# Tuning a minibinder against an ECF-type sigma factor

The target, an RNA polymerase ECF-type sigma factor from Flavobacteriaceae: MNHKVLNELLKKGDEHSFTLIFEALYQPLVAYMMQYVDKAADAEDIAQNTFIKLWERKDHLDLNISVKSYMYSTAYNMFIDTYRKKKKQQTYLDQLKSETLVSLTEEPDELLEHKLKLVAKAVEALPERCRLIFIMHKKQGHSHKEIAHQLRISTKTVEAQLRIAYTRLREELKNRPDLYLMVVTAKSPIFK

The starting binder, 63 residues long: MSDRPLTASERKELFKIALRLHIAKTLGDEERAEEIREELEEFVKEYPAAQARVDSYRESGLI

A model of the two together, with the target as the first chain:
Amino acid sequence: MNHKVLNELLKKGDEHSFTLIFEALYQPLVAYMMQYVDKAADAEDIAQNTFIKLWERKDHLDLNISVKSYMYSTAYNMFIDTYRKKKKQQTYLDQLKSETLVSLTEEPDELLEHKLKLVAKAVEALPERCRLIFIMHKKQGHSHKEIAHQLRISTKTVEAQLRIAYTRLREELKNRPDLYLMVVTAKSPIFK
Amino acid sequence: MSDRPLTASERKELFKIALRLHIAKTLGDEERAEEIREELEEFVKEYPAAQARVDSYRESGLI
Repeated sequence: MNHKVLNELLKKGDEHSFTLIFEALYQPLVAYMMQYVDKAADAEDIAQNTFIKLWERKDHLDLNISVKSYMYSTAYNMFIDTYRKKKKQQTYLDQLKSETLVSLTEEPDELLEHKLKLVAKAVEALPERCRLIFIMHKKQGHSHKEIAHQLRISTKTVEAQLRIAYTRLREELKNRPDLYLMVVTAKSPIFK
Repeated sequence: MSDRPLTASERKELFKIALRLHIAKTLGDEERAEEIREELEEFVKEYPAAQARVDSYRESGLI
């Protein structure tokens, strides 16, 4: 379906168009969130809240952005908000702190600016091809198939390039798993 | 135990019913909302484990 026409129908509150989007995107969106959360129930909660937000905010939908990109980016931001809350309370930081006395109190976080700088540096250090494909997939929510089509390459090539990106990012950030999480969850520009 | 957890497919279907109910209510379509509410009740009869999730949807205001 032409996504400009779809966006116009959604903006007018067309229930049929919304249902088609739900059937097409719900399970892929849950699967996308499973890359970031441990429990299926948590991934489902994020996906569900993303669909509720789409319906409630359809009047503000940007007609020039695909609904798929919007949904993936919105889900990512919901995950980031959840991750920030968990980080202040968490088992993940508790594991890191059990040895190091990296304060169990909250760190103030101007550290966020520093972390974002390190994350951007690691992503920029990726080879150009895999960096582009990584950004298209992770920040913009494009499928392997859509990336392959847009770049005129095979889906096998897309998968190989993402594997290279993950491998390099994991190695670069092996001592900073919190930064690795930020790298894979960096905001999509389409939210702005 | 007699009540098994819902499968992923059943959880999707339950949320879809709840979402359709939410939509009907936001559009003011009371007749359709009532029909969907009956679908929801029938779903919970078939899958009793769904009751906890239905309760959560009500508490959150989705339905």

The site lies mainly on helices near the target's N terminus. It offers aromatic and aliphatic side chains (F18, F22, Y26, I52, W55) alongside polar Q48 and acidic E15, E23 and E44. The binder meets it chiefly with its first helix.

All structures are computed, and each effect on binding is a prediction from a model's score for the interface, not a measurement. Each design is built on the best so far, called the working design, and compared with it.

## Design 1: R32Q

What happens when R32, on the binder's second helix, becomes a neutral glutamine?

Result: The score is about level with the start, so the mutation is dropped. R32 forms a salt bridge with target E15, whereas glutamine finds no lasting partner. The bridge seems dispensable here, as ion pairs exposed to water often are.

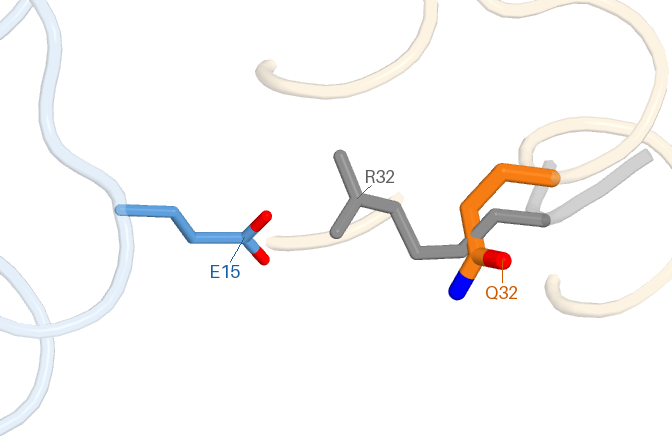
R32Q beside target E15, with the old side chain in gray, the new one in orange and the target's residues in blue. These views use one predicted model apiece and draw its polar contacts as dashes; the text counts only contacts that most of the models share.

## Design 2: R11D

Can the first helix take a charge reversal at position 11?

Result: This design is inferior by the score and is set aside. R11 lies against target E44 and pairs with its charge. With aspartate, the model cannot place the binder confidently. A likely cause is that attraction to E44 gives way to repulsion.

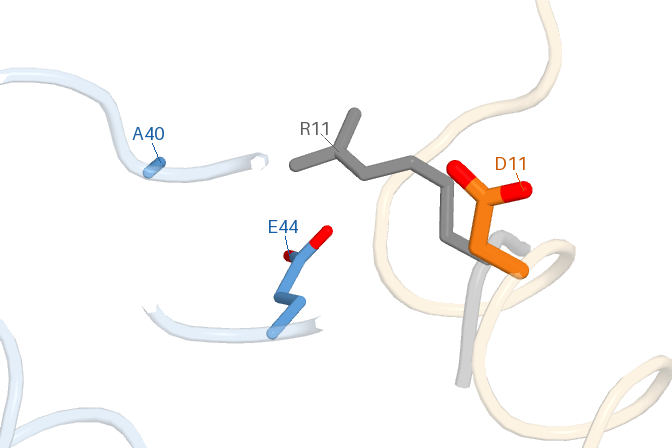
R11D with target A40 and E44.

## Design 3: L19V

Does it matter if L19, in the first helix, shrinks to valine?

Result: By the score, valine is inferior, and leucine stays. L19 rests on target F18 and F22, while the mutant yields no reliable complex. Valine is also hydrophobic, but it is shorter and less suited to a helix, so it may fail to reach those rings.

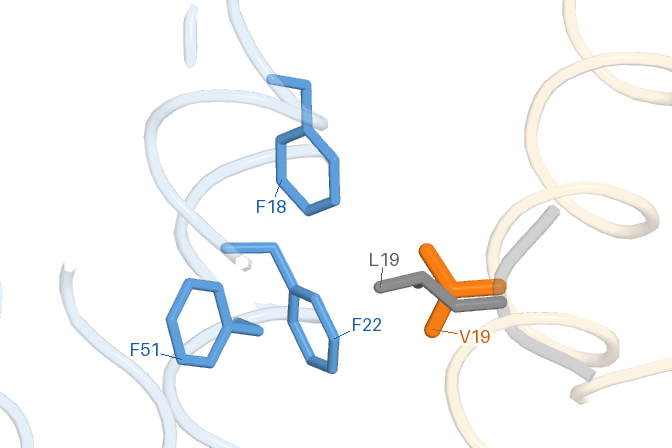
L19V among target F18, F22 and F51.

## Design 4: I23M

One helical turn further along, how does methionine compare with isoleucine?

Result: I23M is superior by the score and becomes the working design. Both side chains touch target E15, F18 and W55. Elsewhere, binder R11 stops packing against target E44, binder Y57 loses its hydrogen bond to target Q48, and binder E13 nears the like-charged target E23. These contacts do not explain the gain.

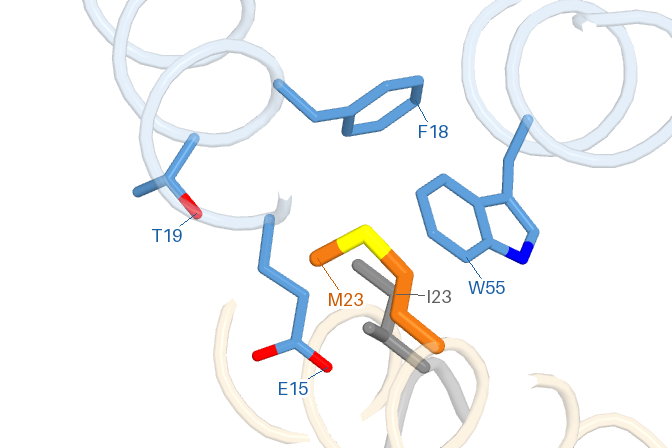
I23M with target E15, F18, T19 and W55.

## Design 5: F15V and M23P

What if the first helix receives both a valine at 15 and a proline at 23?

Result: The pair is far inferior by the score, and neither mutation is kept. F15 sits against target F22, Q48 and I52, and M23 against target E15, F18 and W55. The mutant has no dependable binding position. Valine removes a broad ring and proline interrupts helical hydrogen bonding, so either could be responsible.

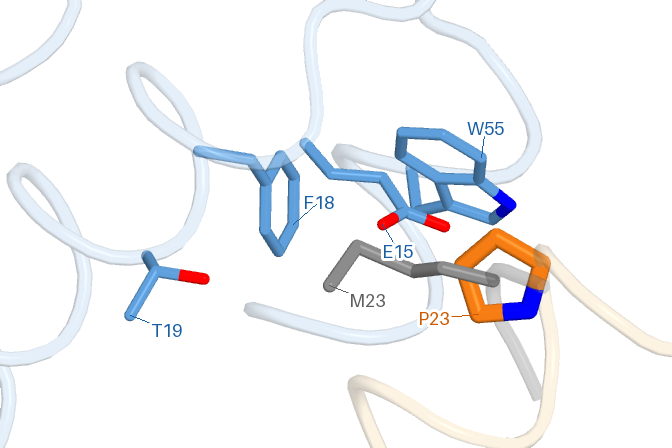
M23P, overlaid on the earlier design's pose, with target E15, F18, T19 and W55.

## Design 6: L19D

How does the binder fare with an acid at position 19?

Result: The score marks it as far inferior, and it is discarded. Leucine contacts target F18 in the working design; with aspartate, the model settles on no convincing arrangement. Burying a carboxylate among aromatic rings would strip away its water and offer little in return.

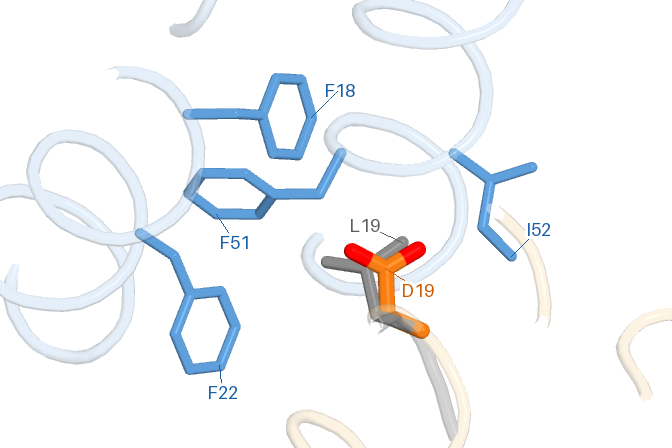
L19D, superimposed on the earlier design's pose, among target F18, F22, F51 and I52.

## Design 7: K12W

What does a large aromatic ring do in place of K12, early in the first helix?

Result: Tryptophan is far inferior by the score, so lysine remains. K12 lies along target F22, Y26 and Q27 and forms a salt bridge with target E23. Tryptophan touches F22, E23 and Y26 but carries no charge, and binder K16 loses its own bridge to E23. Although binder L19 gains contact with target F22, packing apparently cannot replace those ion pairs.

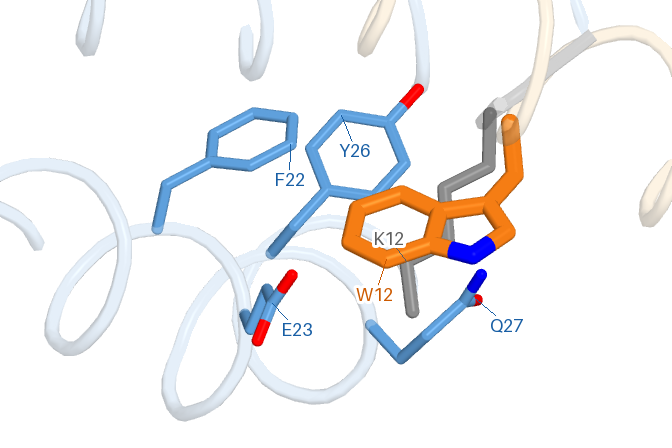
K12W with target F22, E23, Y26 and Q27.

## Design 8: M23Y

How is tyrosine received at position 23?

Result: The two designs are comparable by the score, and methionine stays. Tyrosine meets the same target residues: E15, F18 and W55. Binder R20 gains contact with target E15, while binder L19 loses touch with target F18. In this setting the ring seems to fit without any net benefit.

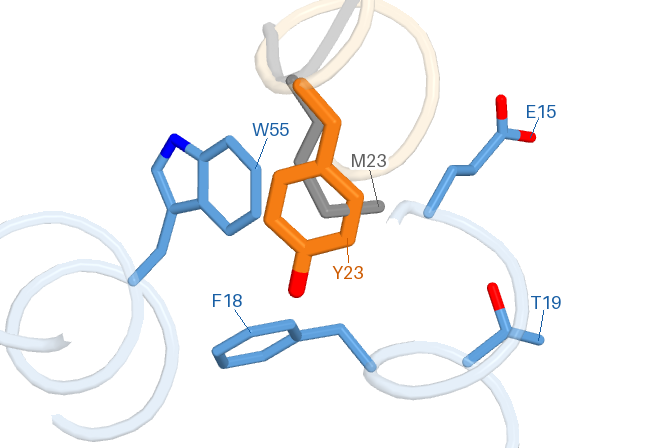
M23Y with target E15, F18, T19 and W55.

## Design 9: R20H

Does exchanging R20 for histidine in the first helix make a difference?

Result: The score hardly moves, and the working design stands. Arginine only grazes target E15 and T19, whereas histidine packs against both and hydrogen-bonds to T19. Binder F15 also reaches target F51, and binder Y57 regains its bond to target Q48. Additional contacts need not mean stronger predicted binding.

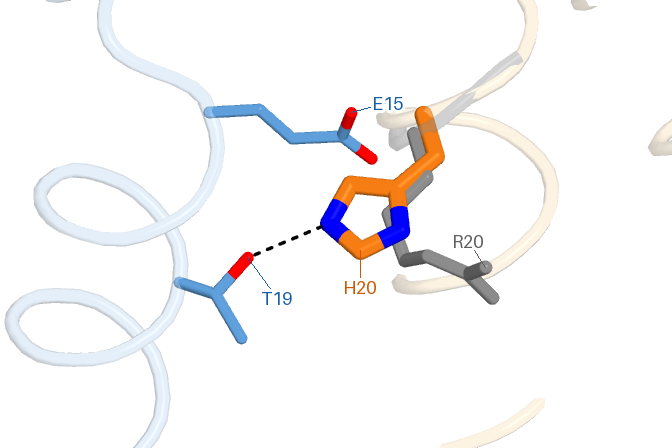
R20H beside target E15 and T19.

## Design 10: R32K

What about lysine at position 32, which keeps the positive charge?

Result: It is on a par with arginine by the score and is not adopted. Lysine preserves the salt bridge to target E15 and also packs against it. Since glutamine made little difference either, this position appears tolerant.

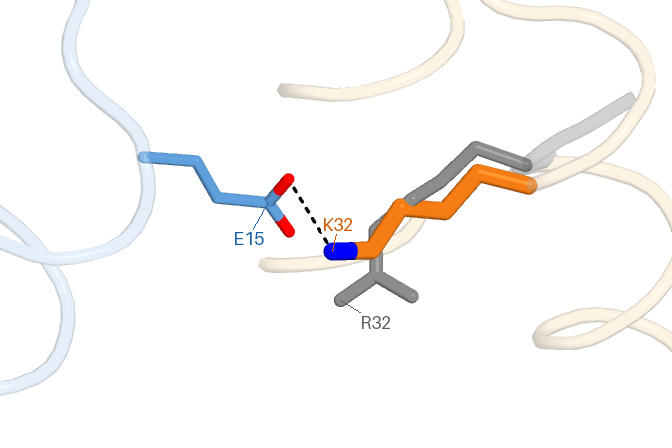
R32K beside target E15.

## Design 11: R11H and L19T

Can the first helix accept histidine at 11 together with threonine at 19?

Result: This combination is far inferior by the score and goes no further. R11 pairs with target E44 and L19 touches target F18, but the mutant's placement is uncertain. Histidine is mostly uncharged, and threonine is short and polar. Both positions have proved sensitive, so the loss cannot be assigned to one.

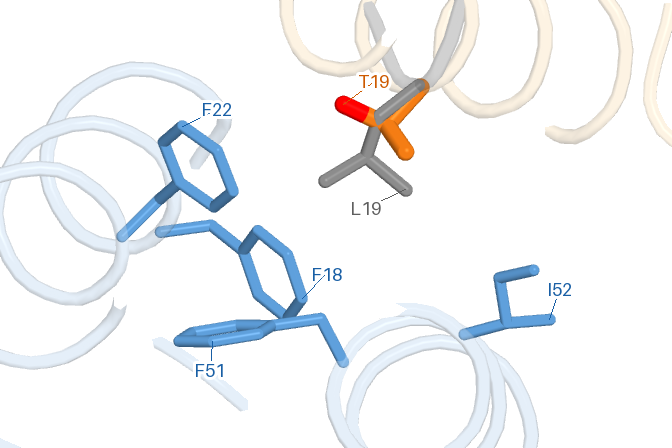
L19T, laid over the earlier design's pose, among target F18, F22, F51 and I52.

## Design 12: L27K and L62A

What follows from replacing two leucines, one ending the first helix and one in the binder's tail?

Result: The design is superior by the score, and both mutations enter the working design. L27 touches target E15 and W55; lysine keeps the W55 contact and hydrogen-bonds to the backbone of target G13. Alanine at 62 gives up leucine's contact with target I52, which binder H22 now meets. Binder F15 gains target F51 and binder R11 packs against target E44 again, while binder L19 loses target F18.

Lysine plausibly suits this edge, with a hydrocarbon stem for the tryptophan and a polar tip for the backbone. Neither mutation is tested alone, however, so the credit belongs to the pair.

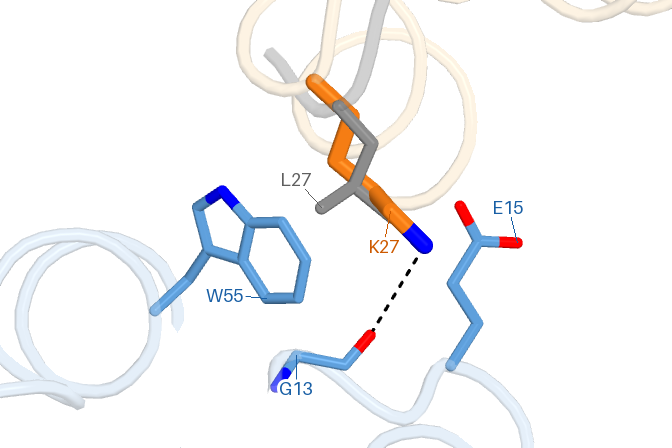
L27K with target G13, E15 and W55.

## Design 13: R53I

What is the effect of a hydrophobic isoleucine in place of R53, on the third helix?

Result: Superior by the score, R53I is carried forward. Arginine forms a salt bridge with target E44, while isoleucine makes no persistent contact with the target. Binder R11 also stops packing against E44, though their salt bridge survives. The contacts leave the gain unexplained; perhaps one arginine is enough for this glutamate.

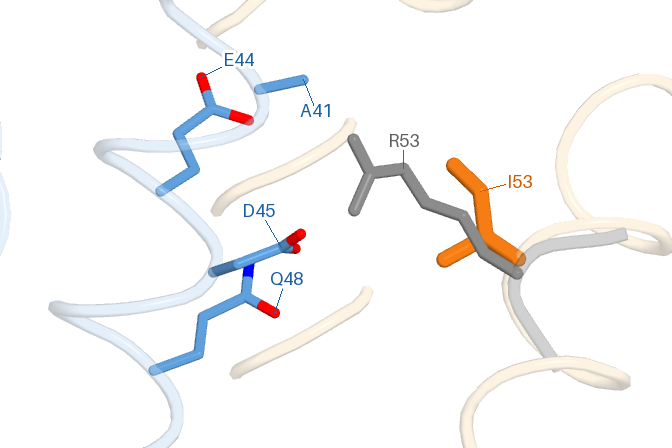
R53I near target A41, E44, D45 and Q48.

## Design 14: L19A

How does a small, helix-friendly alanine serve at position 19?

Result: Alanine is inferior by the score, and leucine is retained. L19 now rests on target F22, whereas alanine merely brushes target F18. Binder H22 also loses a contact with target W55. Because alanine favors helices, this suggests that the position needs leucine's nonpolar bulk and reach, which valine, aspartate and threonine also lack.

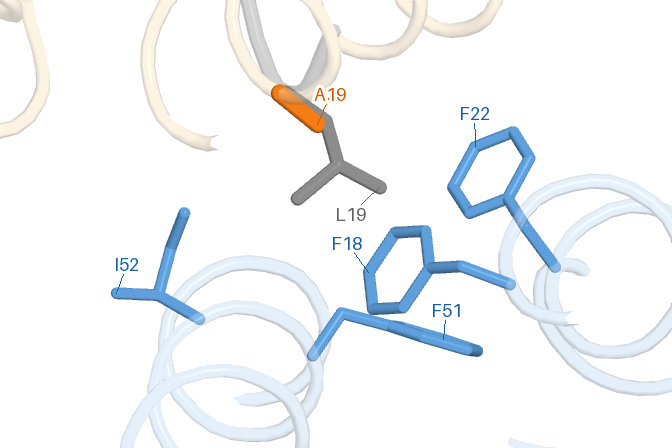
L19A among target F18, F22, F51 and I52.

## Design 15: M23I

With L27K, L62A and R53I in place, what does restoring isoleucine at 23 do?

Result: Isoleucine is now superior by the score, giving a new working design. It touches target E15, F18 and W55, just as methionine does. Binder L19 recovers target F18, binder R20 packs and forms a salt bridge with target E15, and binder K12 loses contact with target Q27. The preference seen in design 4 is reversed, so the better choice seems to depend on the rest of the binder.

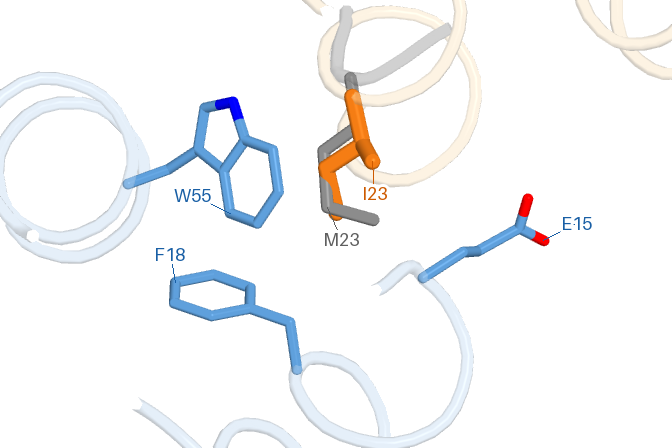
M23I with target E15, F18 and W55.

## Design 16: K12H

Can histidine, a smaller and more polar ring than tryptophan, stand in for K12?

Result: By the score it is far inferior, so K12 stays. Histidine keeps lysine's contacts with target F22 and Y26 and hydrogen-bonds to target Q27, but the salt bridge to target E23 disappears. As with tryptophan, binder K16 loses its bridge too. Other contacts shift, including the loss of binder F15 against target F51 and a new bridge from binder K27 to target E15. The feature shared by both ring substitutions, and the likely cause, is the loss of charge pairing at E23.

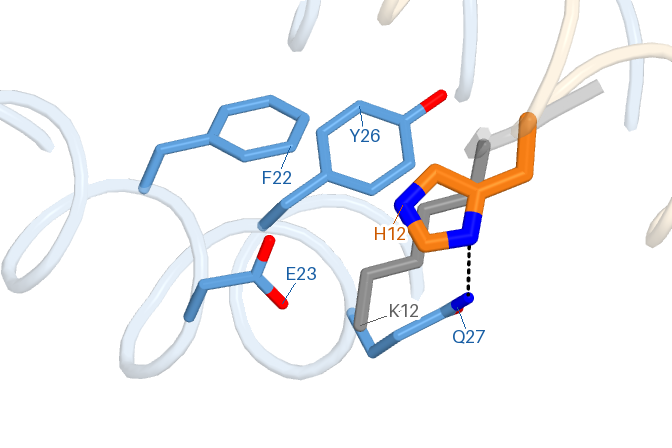
K12H with target F22, E23, Y26 and Q27.

## Design 17: R11D

How does the charge reversal at 11 play out in the present working design?

Result: This time it is far inferior by the score, and it is again rejected. R11 bridges to target E44, and with aspartate no trustworthy complex emerges. The steeper drop might reflect the absence of binder R53, the other partner for E44, though the designs differ elsewhere too.

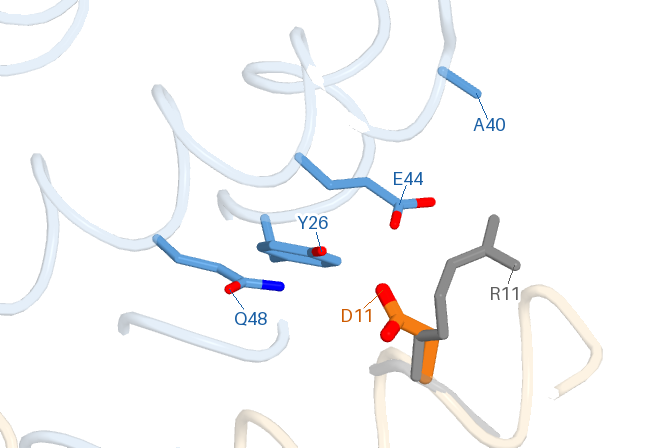
R11D, overlaid on the earlier design's pose, with target Y26, A40, E44 and Q48.

## Design 18: I23Y

And how does tyrosine at 23 do in this background?

Result: The design is far inferior by the score, and isoleucine remains. I23 touches target E15, F18 and W55. Tyrosine keeps E15 and W55 but leaves F18, lying against target G13 and D14 and hydrogen-bonding to the G13 backbone. Binder L19 gains target F51, but binder K27 loses both G13 and W55. Tyrosine was tolerated when 27 was leucine, so it probably competes with the lysine for this spot.

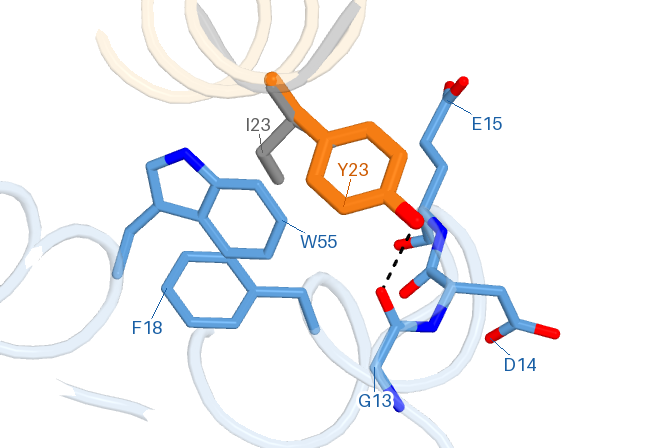
I23Y with target G13, D14, E15, F18 and W55.

## The final design

The best overall is design 15: MSDRPLTASERKELFKIALRLHIAKTKGDEERAEEIREELEEFVKEYPAAQAIVDSYRESGAI

It differs from the start by L27K, R53I and L62A. It is far superior to the start by the score, and its interface is predicted with confidence.

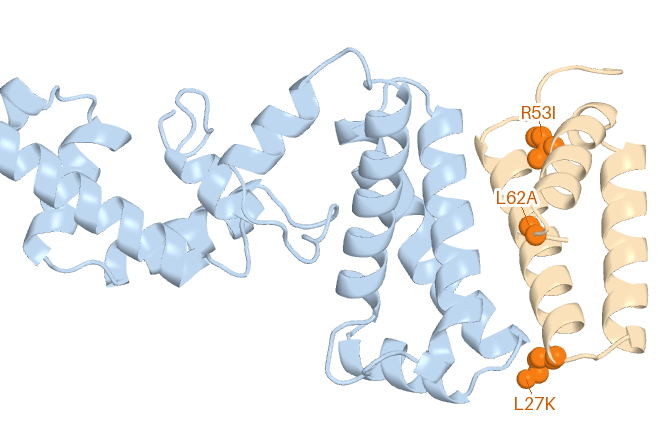
The final complex, with the target in pale blue, the binder in pale orange and the side chains that differ from the start as orange spheres.

## What this target wants

The predictions favor a helix that lays nonpolar side chains on the target's aromatic patch. Binder L19, against target F18 and F22, outperforms every replacement tried. Binder position 23 takes isoleucine or methionine against target F18 and W55, with isoleucine preferred in the final setting. Binder F15 spans target F22, Q48, F51 and I52, although it is never mutated alone.

Around that core, the predictions favor positive charge: binder R11 for target E44, and binder K12, accompanied by K16, for target E23. They also favor binder K27, reaching target G13 and W55, in combination with A62. Not every salt bridge matters, since binder position 32 is tolerant and position 53 does better with isoleucine.

In the binder, the predictions argue against an acid at 11, a ring at 12, a short or polar side chain at 19, and tyrosine at 23 alongside K27. Proline within the first helix is also suspect, on chemical grounds and from one paired mutation.